The binder covers a mixed surface on a gluconolactonase from Pirellulaceae. Nonpolar side chains line strands and loops there, and positively charged residues lie among and beside them. The binder is a 67-residue minibinder built from three helices. Its third helix makes most of the contacts, while the first helix covers one loop and the second reaches another. Every structure and every verdict below came from a prediction model's reading of the interface; nothing was measured in a laboratory.

Target sequence: MSVSLFALSLAGPTVSYADKPAAEAEKTETISVFSAATMEVPPAFKRAEAKSRIIEHEFQAKAGDGDDAQTARVTMMAAGGDVDANIKRWQGQFAGGDPEQQKTEAMKIGDWQVHLVDVNGSFAERMGGGPFAGGKVVERKDYAMTGAILVHPEGRKYFVKMIGPAAVVKANREAFVKMIKSIEK

Starting binder sequence: MSALEEMEEAYRRALENLDDEAAFADFMAAMERLKREYEENGDYMDFLFYDLYDFVYHERKKKRRRR

Backbone model:
């Protein structure tokens, strides 16, 4: 037995099987926001490797079973700009969609001003014109985003976005909102 | 240095030096290089990169208006 179970290295009785990984499936991950507050990431959101160091945290949200499983990205990063301008730009990244599902909310949680945004439709990368002239247009049909802009009392902004197939985003919206509302300092 | 790393550094410089036209031009060029590399590989431009452009551009406009 080349790689032994760690049980052989334990001096006393092992941690009981009652402490086993079943709790891991329910474990909440606490993250820091600006070293000023925390959020509680639900266990349904599985940590993933961020594609850029500008993305502070990335998680994967899922819906469906087996071969029908689909995923959405949950990304978190410091950002800025005008709140209304960002919301309009996010909304402009989607075309079509159900107007009844296009929503914005503003709320105060502790000292934080929080903006929630829901959009849906065909997500298109806007590659022509503007600062990124030329290139291909790539379209993702039946997509959605639930996004949050968290405004610290001193004015810094933190962006939290869940984007992916609309069914996945819808299935995970409640968990996302609960995570946002857990912002605590 | 990769196109992604180059963009990340150019972003930092542009954001830290809002009145520097060369820093902004370098950021725009780095973003365009990254977009082209993604397209050549059949990859999607990361949706977050548009937030970075908007942030830098908006902050530059704010700084010019504060006069």
């Amino acid at each position: 037995m080349s790689v032994s179970l760690f049980a052989l290295s334990l001096a006393g009785p092992t941690v009981s099987y009652a402490d086993k990984p079943a709790a891991e499936a329910e474990k909440t991950e606490t993250i820091s926001v600006f070293s000023a507050a925390t959020m509680e990431v639900p266990p349904a959101f599985k940590r993933a490797e961020a594609k850029s160091r500008i993305i502070e945290h990335e998680f994967q949200a899922k819906a469906g079973d087996g071969d029908d499983a689909q995923t959405a990205r949950v990304t978190m990063m410091a950002a800025g700009g005008d709140v209304d301008a960002n919301i309009k730009r996010w909304q402009g990244q989607f075309a079509g969609g159900d107007p009844e599902q296009q929503k914005t909310e503003a709320m105060k949680i502790g000292d934080w001003q929080v903006h929630l945004v829901d959009v849906n439709g065909s997500f298109a990368e806007r590659m022509g014109g503007g600062p990124f002239a030329g290139g291909k247009v790539v379209e993702r049909k039946d997509y959605a985003m639930t996004g949050a802009i968290l405004v610290h009392p001193e004015g810094r902004k933190y962006f939290v976005k869940m984007i992916g197939p609309a069914a996945v985003v819808k299935a995970n919206r409640e968990a996302f909102v609960k995570m946002i509302k857990s912002i605590e300092k | 240095m990769s196109a992604l790393e180059e963009m990340e550094e150019a972003y930092r410089r542009a954001l830290e030096n809002l009145d520097d036209e060369a820093a902004f031009a370098d950021f725009m060029a780095a973003m365009e290089r990254l977009k082209r590399e993604y397209e050549e590989n059949g990859d999607y431009m990361d949706f977050l990169f548009y937030d970075l452009y908007d942030f830098v551009y908006h902050e530059r406009k704010k700084k010019r208006r504060r006069r």

In the starting design, binder residue E8 on the first helix held target residues S52 and R53, with L4, M7 and Y11 beside it on S52 and I54. On the third helix, F47, L48, L52 and F55 lay against the target's nonpolar strand residues and neighboring loops. D51 and D54 paired with target R89, and Y50 and Y53 met the loop containing M127, P131 and F132. Each design below carried one or two replacements in the incumbent, the best design up to that point, and was compared with it.

## E5S and E8W

This design combined two first-helix replacements, E5S and E8W, and was predicted to be strongly deleterious, so the starting design remained the incumbent. E5 had only grazed target R53. E8 had done much more: its side chain hydrogen-bonded to S52 and to the backbone of R53, formed a salt bridge with R53, and lay against I54. The model gave no reliable placement for the new side chains, so their contacts cannot be described. A likely reason is that tryptophan, though large, has no negative charge to pair with R53. The two replacements were not separated.

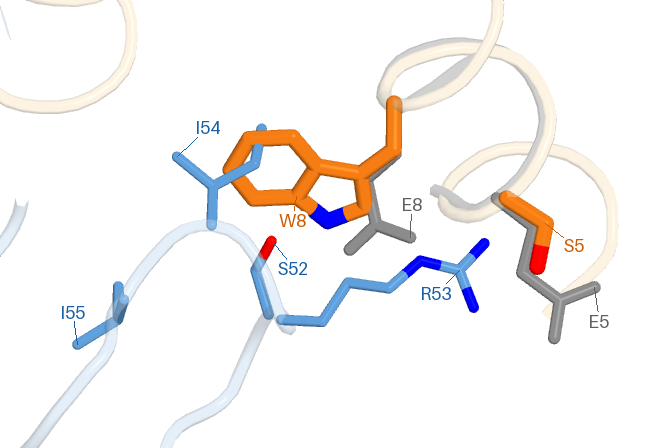
Close-up of E5S and E8W laid onto the earlier design's pose, with the old side chains gray, the new ones orange and target residues S52, R53, I54 and I55 blue. Here and below, any dashes link polar atoms that lie close in one sampled model; the description keeps to bonds found in a majority of the models.

## F47Q and L52A

The next design changed two third-helix positions, F47Q and L52A. It was predicted to be deleterious, and the incumbent stood. F47 had packed against target F123 and I163, and L52 against I54 and M77. In the new model the binder sat differently: Q47 lay near N86, W90 and F159, with its backbone hydrogen-bonded to that of G80, while A52 touched F132. Both replacements removed nonpolar bulk, which may have weakened the original packing. Because they came together and the pose changed, neither can be blamed alone.

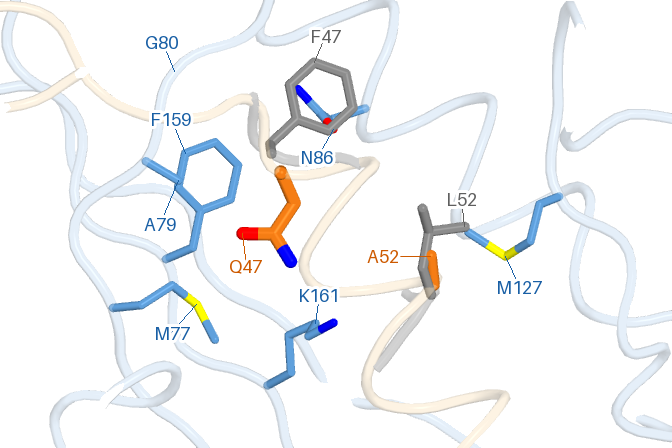
Close-up of F47Q and L52A, with the old binder laid onto the new pose and target residues M77, A79, G80, N86, M127, F159 and K161 shown.

## H58I

Replacement H58I, near the end of the third helix, was predicted to be deleterious relative to the incumbent, which was kept. H58 had rested on target G81 and D82; I58 kept only G81. Nearby, binder D51 gained a hydrogen bond to Q93 but lost one to W90, along with its packing on M77 and F159. F55 picked up contacts with R89 and F159. One plausible reason is that isoleucine, being nonpolar, suits the neighborhood of charged D82 less well than histidine.

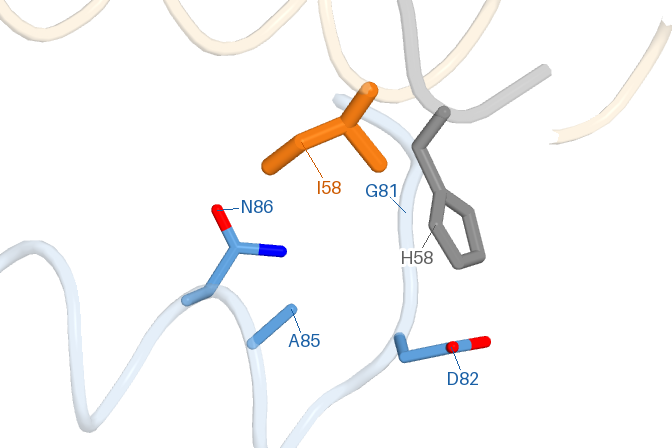
Close-up of H58I, with target residues G81, D82, A85 and N86 shown.

## L48F

At position 48 on the third helix, L48F was predicted to be beneficial, and this design became the incumbent. L48 had packed against target I55, T75, M77 and K161. F48 held I55 and M77, gave up T75 and K161, and reached S52. Elsewhere, Y50 exchanged M127 for E125, and L52 lost its contact with M77. The larger aromatic ring probably suited the nonpolar ground around I55 and M77, even though the count of neighbors did not rise.

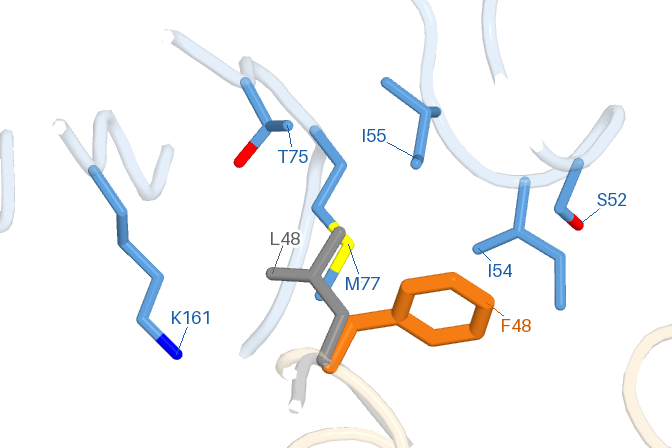
Close-up of L48F, with target residues S52, I54, I55, T75, M77 and K161 shown.

## E8L and Y53W

A design pairing E8L on the first helix with Y53W on the third was predicted to be strongly deleterious, leaving the L48F design as the incumbent. E8 still made its hydrogen bonds and salt bridge at S52 and R53, and Y53 packed against target P131 and F132. Neither new side chain could be placed with confidence. Leucine can cover nonpolar surface but cannot replace a charge, so losing the partner of R53 is a reasonable suspect. The contribution of Y53W remains unknown.

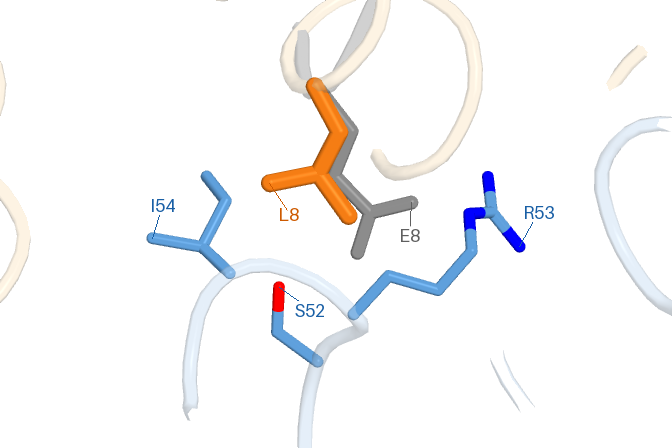
Close-up of E8L laid onto the earlier design's pose, with target residues S52, R53 and I54 shown.

## K62E

Replacement K62E, toward the far end of the third helix, was predicted to be beneficial and was carried forward. K62 had made no lasting contact with the target, and E62 only grazed A85. The binder shifted slightly as a whole: M45 reached F132, while D46 and F49 reached K51. In exchange, M7 left I54, M28 left F132, and K35 lost a hydrogen bond to the backbone of G134. The contacts of residue 62 itself do not explain the gain, and the shift brought losses as well as additions.

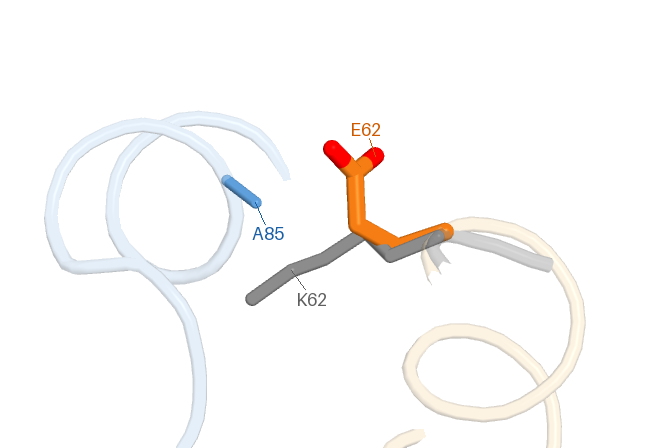
Close-up of K62E, with the old binder laid onto the new pose and target residue A85 shown.

## E8D and E59D

Two glutamates were each shortened to aspartate in this design, E8D on the first helix and E59D on the third. The pair was predicted to be strongly deleterious, and the K62E design stayed the incumbent. D8 preserved the hydrogen bonds to target S52 and to the backbone of R53, and still touched I54, but it lost the salt bridge and the packing on R53. E59 had brushed G80, G81, D82 and N86; D59 brushed only G81. Aspartate carries the same charge on a shorter side chain, so reach may have mattered at position 8. Other contacts changed too, including the loss of a hydrogen bond from D54 to Q93, and the two replacements cannot be told apart.

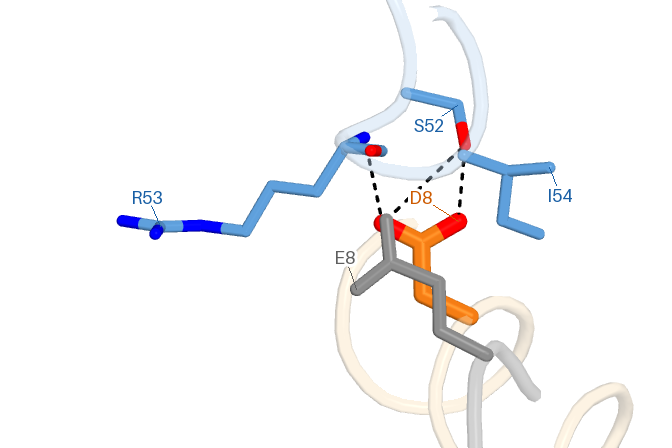
Close-up of E8D, with target residues S52, R53 and I54 shown.

## Y44E and F47Y

Y44E, in the loop before the third helix, was joined by F47Y at the start of that helix. Together they were predicted to be beneficial, and the design became the incumbent. Y44 had no steady contact in the previous model, whereas E44 packed against target R126 and formed a salt bridge with it. F47 had touched Q93 and F123; Y47 touched R73, F123, E125 and I163. Placing a negative charge beside positively charged R126 is a sensible explanation for part of the gain, but the two replacements were not tested apart.

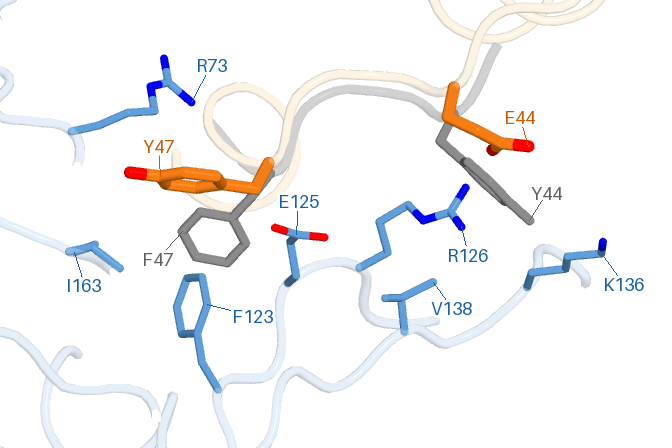
Close-up of Y44E and F47Y, with target residues R73, F123, E125, R126, K136, V138 and I163 shown.

## E8H

With E8H, position 8 changed alone, and the result was predicted to be neutral; the incumbent was unchanged. E8 had combined its hydrogen bonds to S52 and the backbone of R53 with a salt bridge to R53. H8 gave up the salt bridge but kept hydrogen bonds to both residues and still packed against R53 and I54. Meanwhile, binder E5 formed a salt bridge with R53. Histidine's polarity, with E5 supplying negative charge nearby, may have compensated for the lost glutamate.

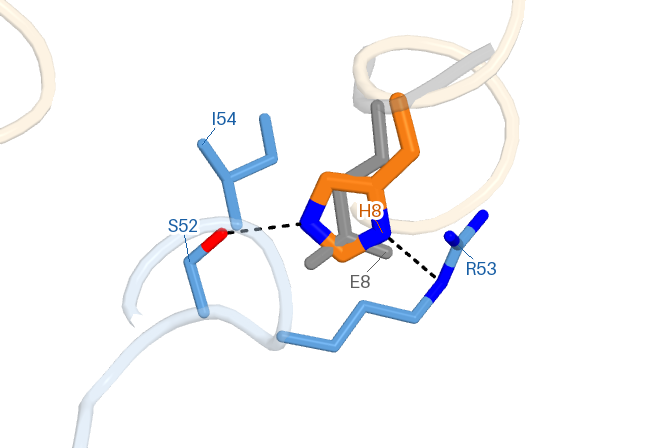
Close-up of E8H, with target residues S52, R53 and I54 shown.

## Y47N

Y47N was predicted to be neutral, and the incumbent remained in place. Y47 had spanned target R73, F123, E125 and I163. N47 was smaller and kept only F123 and E125, adding a side-chain hydrogen bond to the backbone of E125. That polar contact may have offset the lost packing.

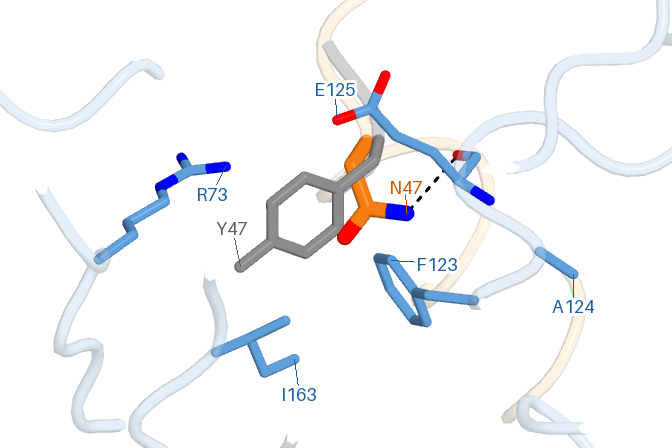
Close-up of Y47N, with target residues R73, F123, A124, E125 and I163 shown.

## E8A and E9D

This design changed adjacent first-helix residues, E8A and E9D, and was predicted to be strongly deleterious; the incumbent held. A8 still touched target R53 and I54 but lost every hydrogen bond and the salt bridge. D9 retained the salt bridge that E9 had made with R53. Alanine's lack of polar groups is therefore the likelier problem, though the pair was never split. Farther away, E44 also lost its contact with R126.

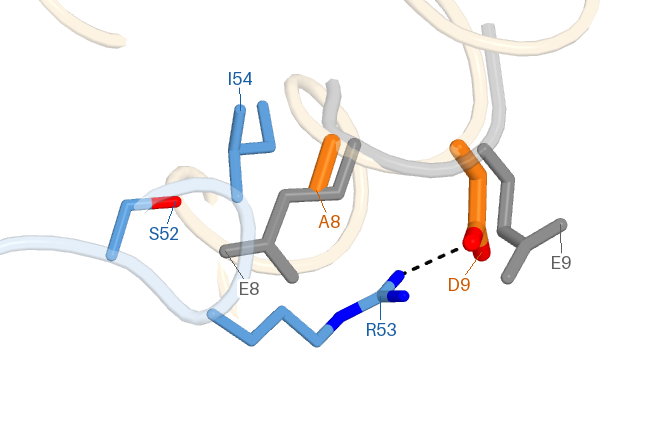
Close-up of E8A and E9D, with target residues S52, R53 and I54 shown.

## F48D

On the third helix, F48D was predicted to be deleterious, and the incumbent was retained. F48 had packed against target S52, I54, I55 and M77. D48 kept only I55, gained a salt bridge with R73, and sat near the like-charged E58 of the target. E44 also lost R126. A small charged side chain probably fits poorly where an aromatic ring had covered nonpolar residues, and the new salt bridge did not make up for it.

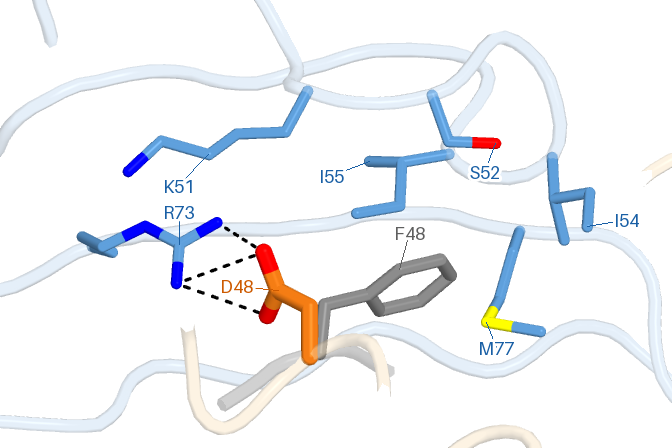
Close-up of F48D, with target residues K51, S52, I54, I55, R73 and M77 shown.

## Y47V

Replacing the same tyrosine with valine, Y47V, was predicted to be neutral, so the incumbent did not change. Y47's packing on target R73, F123, E125 and I163 shrank to faint contact with R73 and E125. Valine is much smaller, yet the loss of contact had no visible cost in the prediction. The listed contacts do not show why.

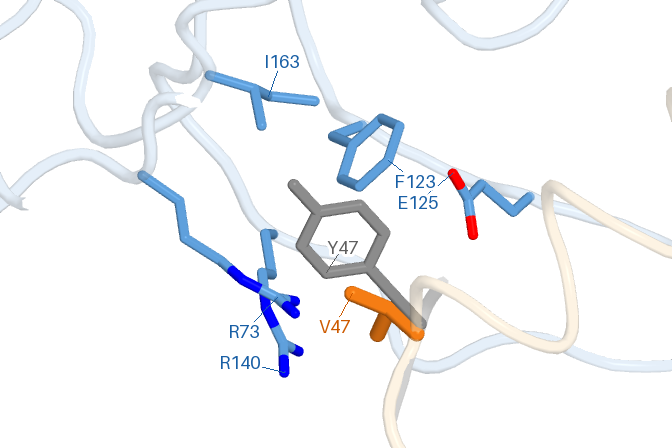
Close-up of Y47V, with target residues R73, F123, E125, R140 and I163 shown.

## L52V

L52V, in the middle of the third helix, was likewise predicted to be neutral, and the incumbent stayed. L52 had packed against target I54, which V52 only brushed. Binder M7 regained I54 and Y53 added G129. Valine is still nonpolar, and the contact from M7 may have covered for its smaller size.

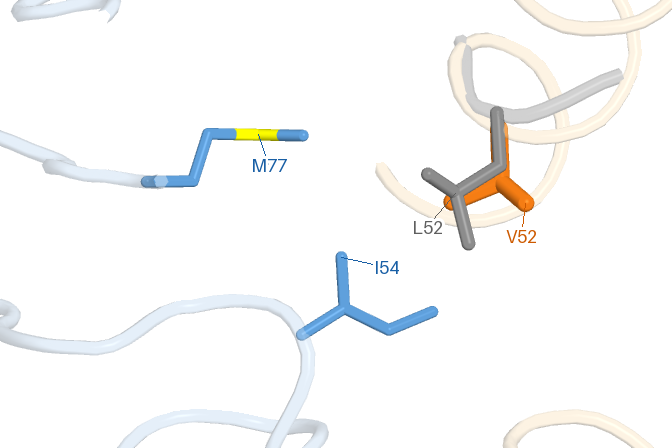
Close-up of L52V, with target residues I54 and M77 shown.

## Y47L

For Y47L, too, the prediction was neutral, with no change of incumbent. Y47's contacts with target R73, E125 and I163 disappeared, while L47 kept F123 and reached R140. E44 moved its salt bridge from R126 to R140, and Y50 also left R126. Because E44 still had a positively charged partner, the rearrangement may have cost little.

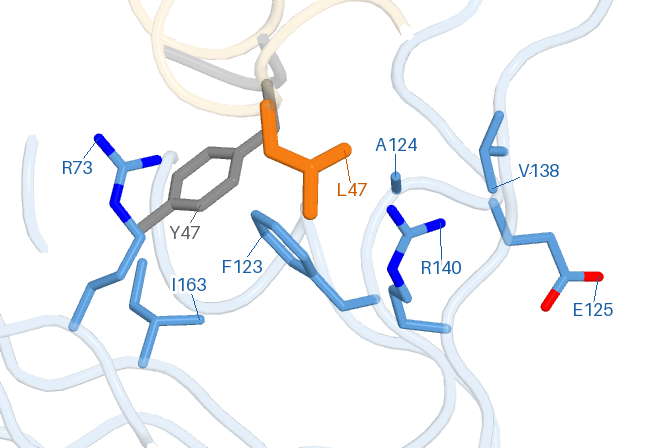
Close-up of Y47L, with target residues R73, F123, A124, E125, V138, R140 and I163 shown.

## The resulting design

The best design was the one that introduced Y44E and F47Y on top of L48F and K62E. Relative to the starting design, these four replacements together were predicted to be strongly beneficial, and the model was confident in the interface.

Final binder sequence: MSALEEMEEAYRRALENLDDEAAFADFMAAMERLKREYEENGDEMDYFFYDLYDFVYHERKEKRRRR

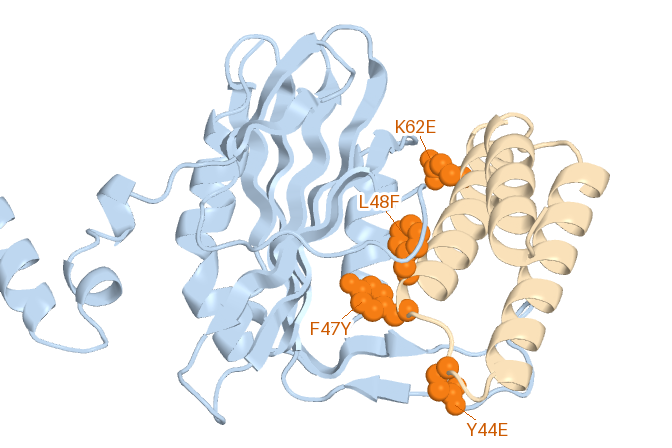
The whole final complex, with the target pale blue, the binder pale orange and the side chains that differ from the starting design as orange spheres.

## What this target wants from a binder

The predictions favor a polar side chain at position 8, able to hydrogen-bond with target S52 and R53. Glutamate did this and added a salt bridge; histidine was an equal substitute. Tryptophan, leucine, aspartate and alanine all appeared in strongly deleterious designs, but always with a second replacement, so the case against each is suggestive.

Position 48 calls for nonpolar bulk over I55 and M77. Phenylalanine was favored over leucine, and aspartate is best avoided. Position 52 accepted leucine or valine on I54; alanine appeared only in a deleterious pair. Position 47 was permissive, since tyrosine, asparagine, valine and leucine were predicted to be equivalent in the final background. Glutamine there fared badly only alongside L52A, in an earlier background.

Near R126 and R140, a negative charge at position 44 looks useful, although its benefit was never separated from that of F47Y. Glutamate at 62 was favored over lysine for reasons the contacts leave open, and histidine at 58 was favored over isoleucine beside G81 and D82. In the final model, D51 and D54 pair with R89, while Y50 and Y53 cover the loop around F132. Those roles are worth preserving, but they rest on the modelled contacts: D51, D54 and Y50 were never replaced, and Y53 was changed only together with E8.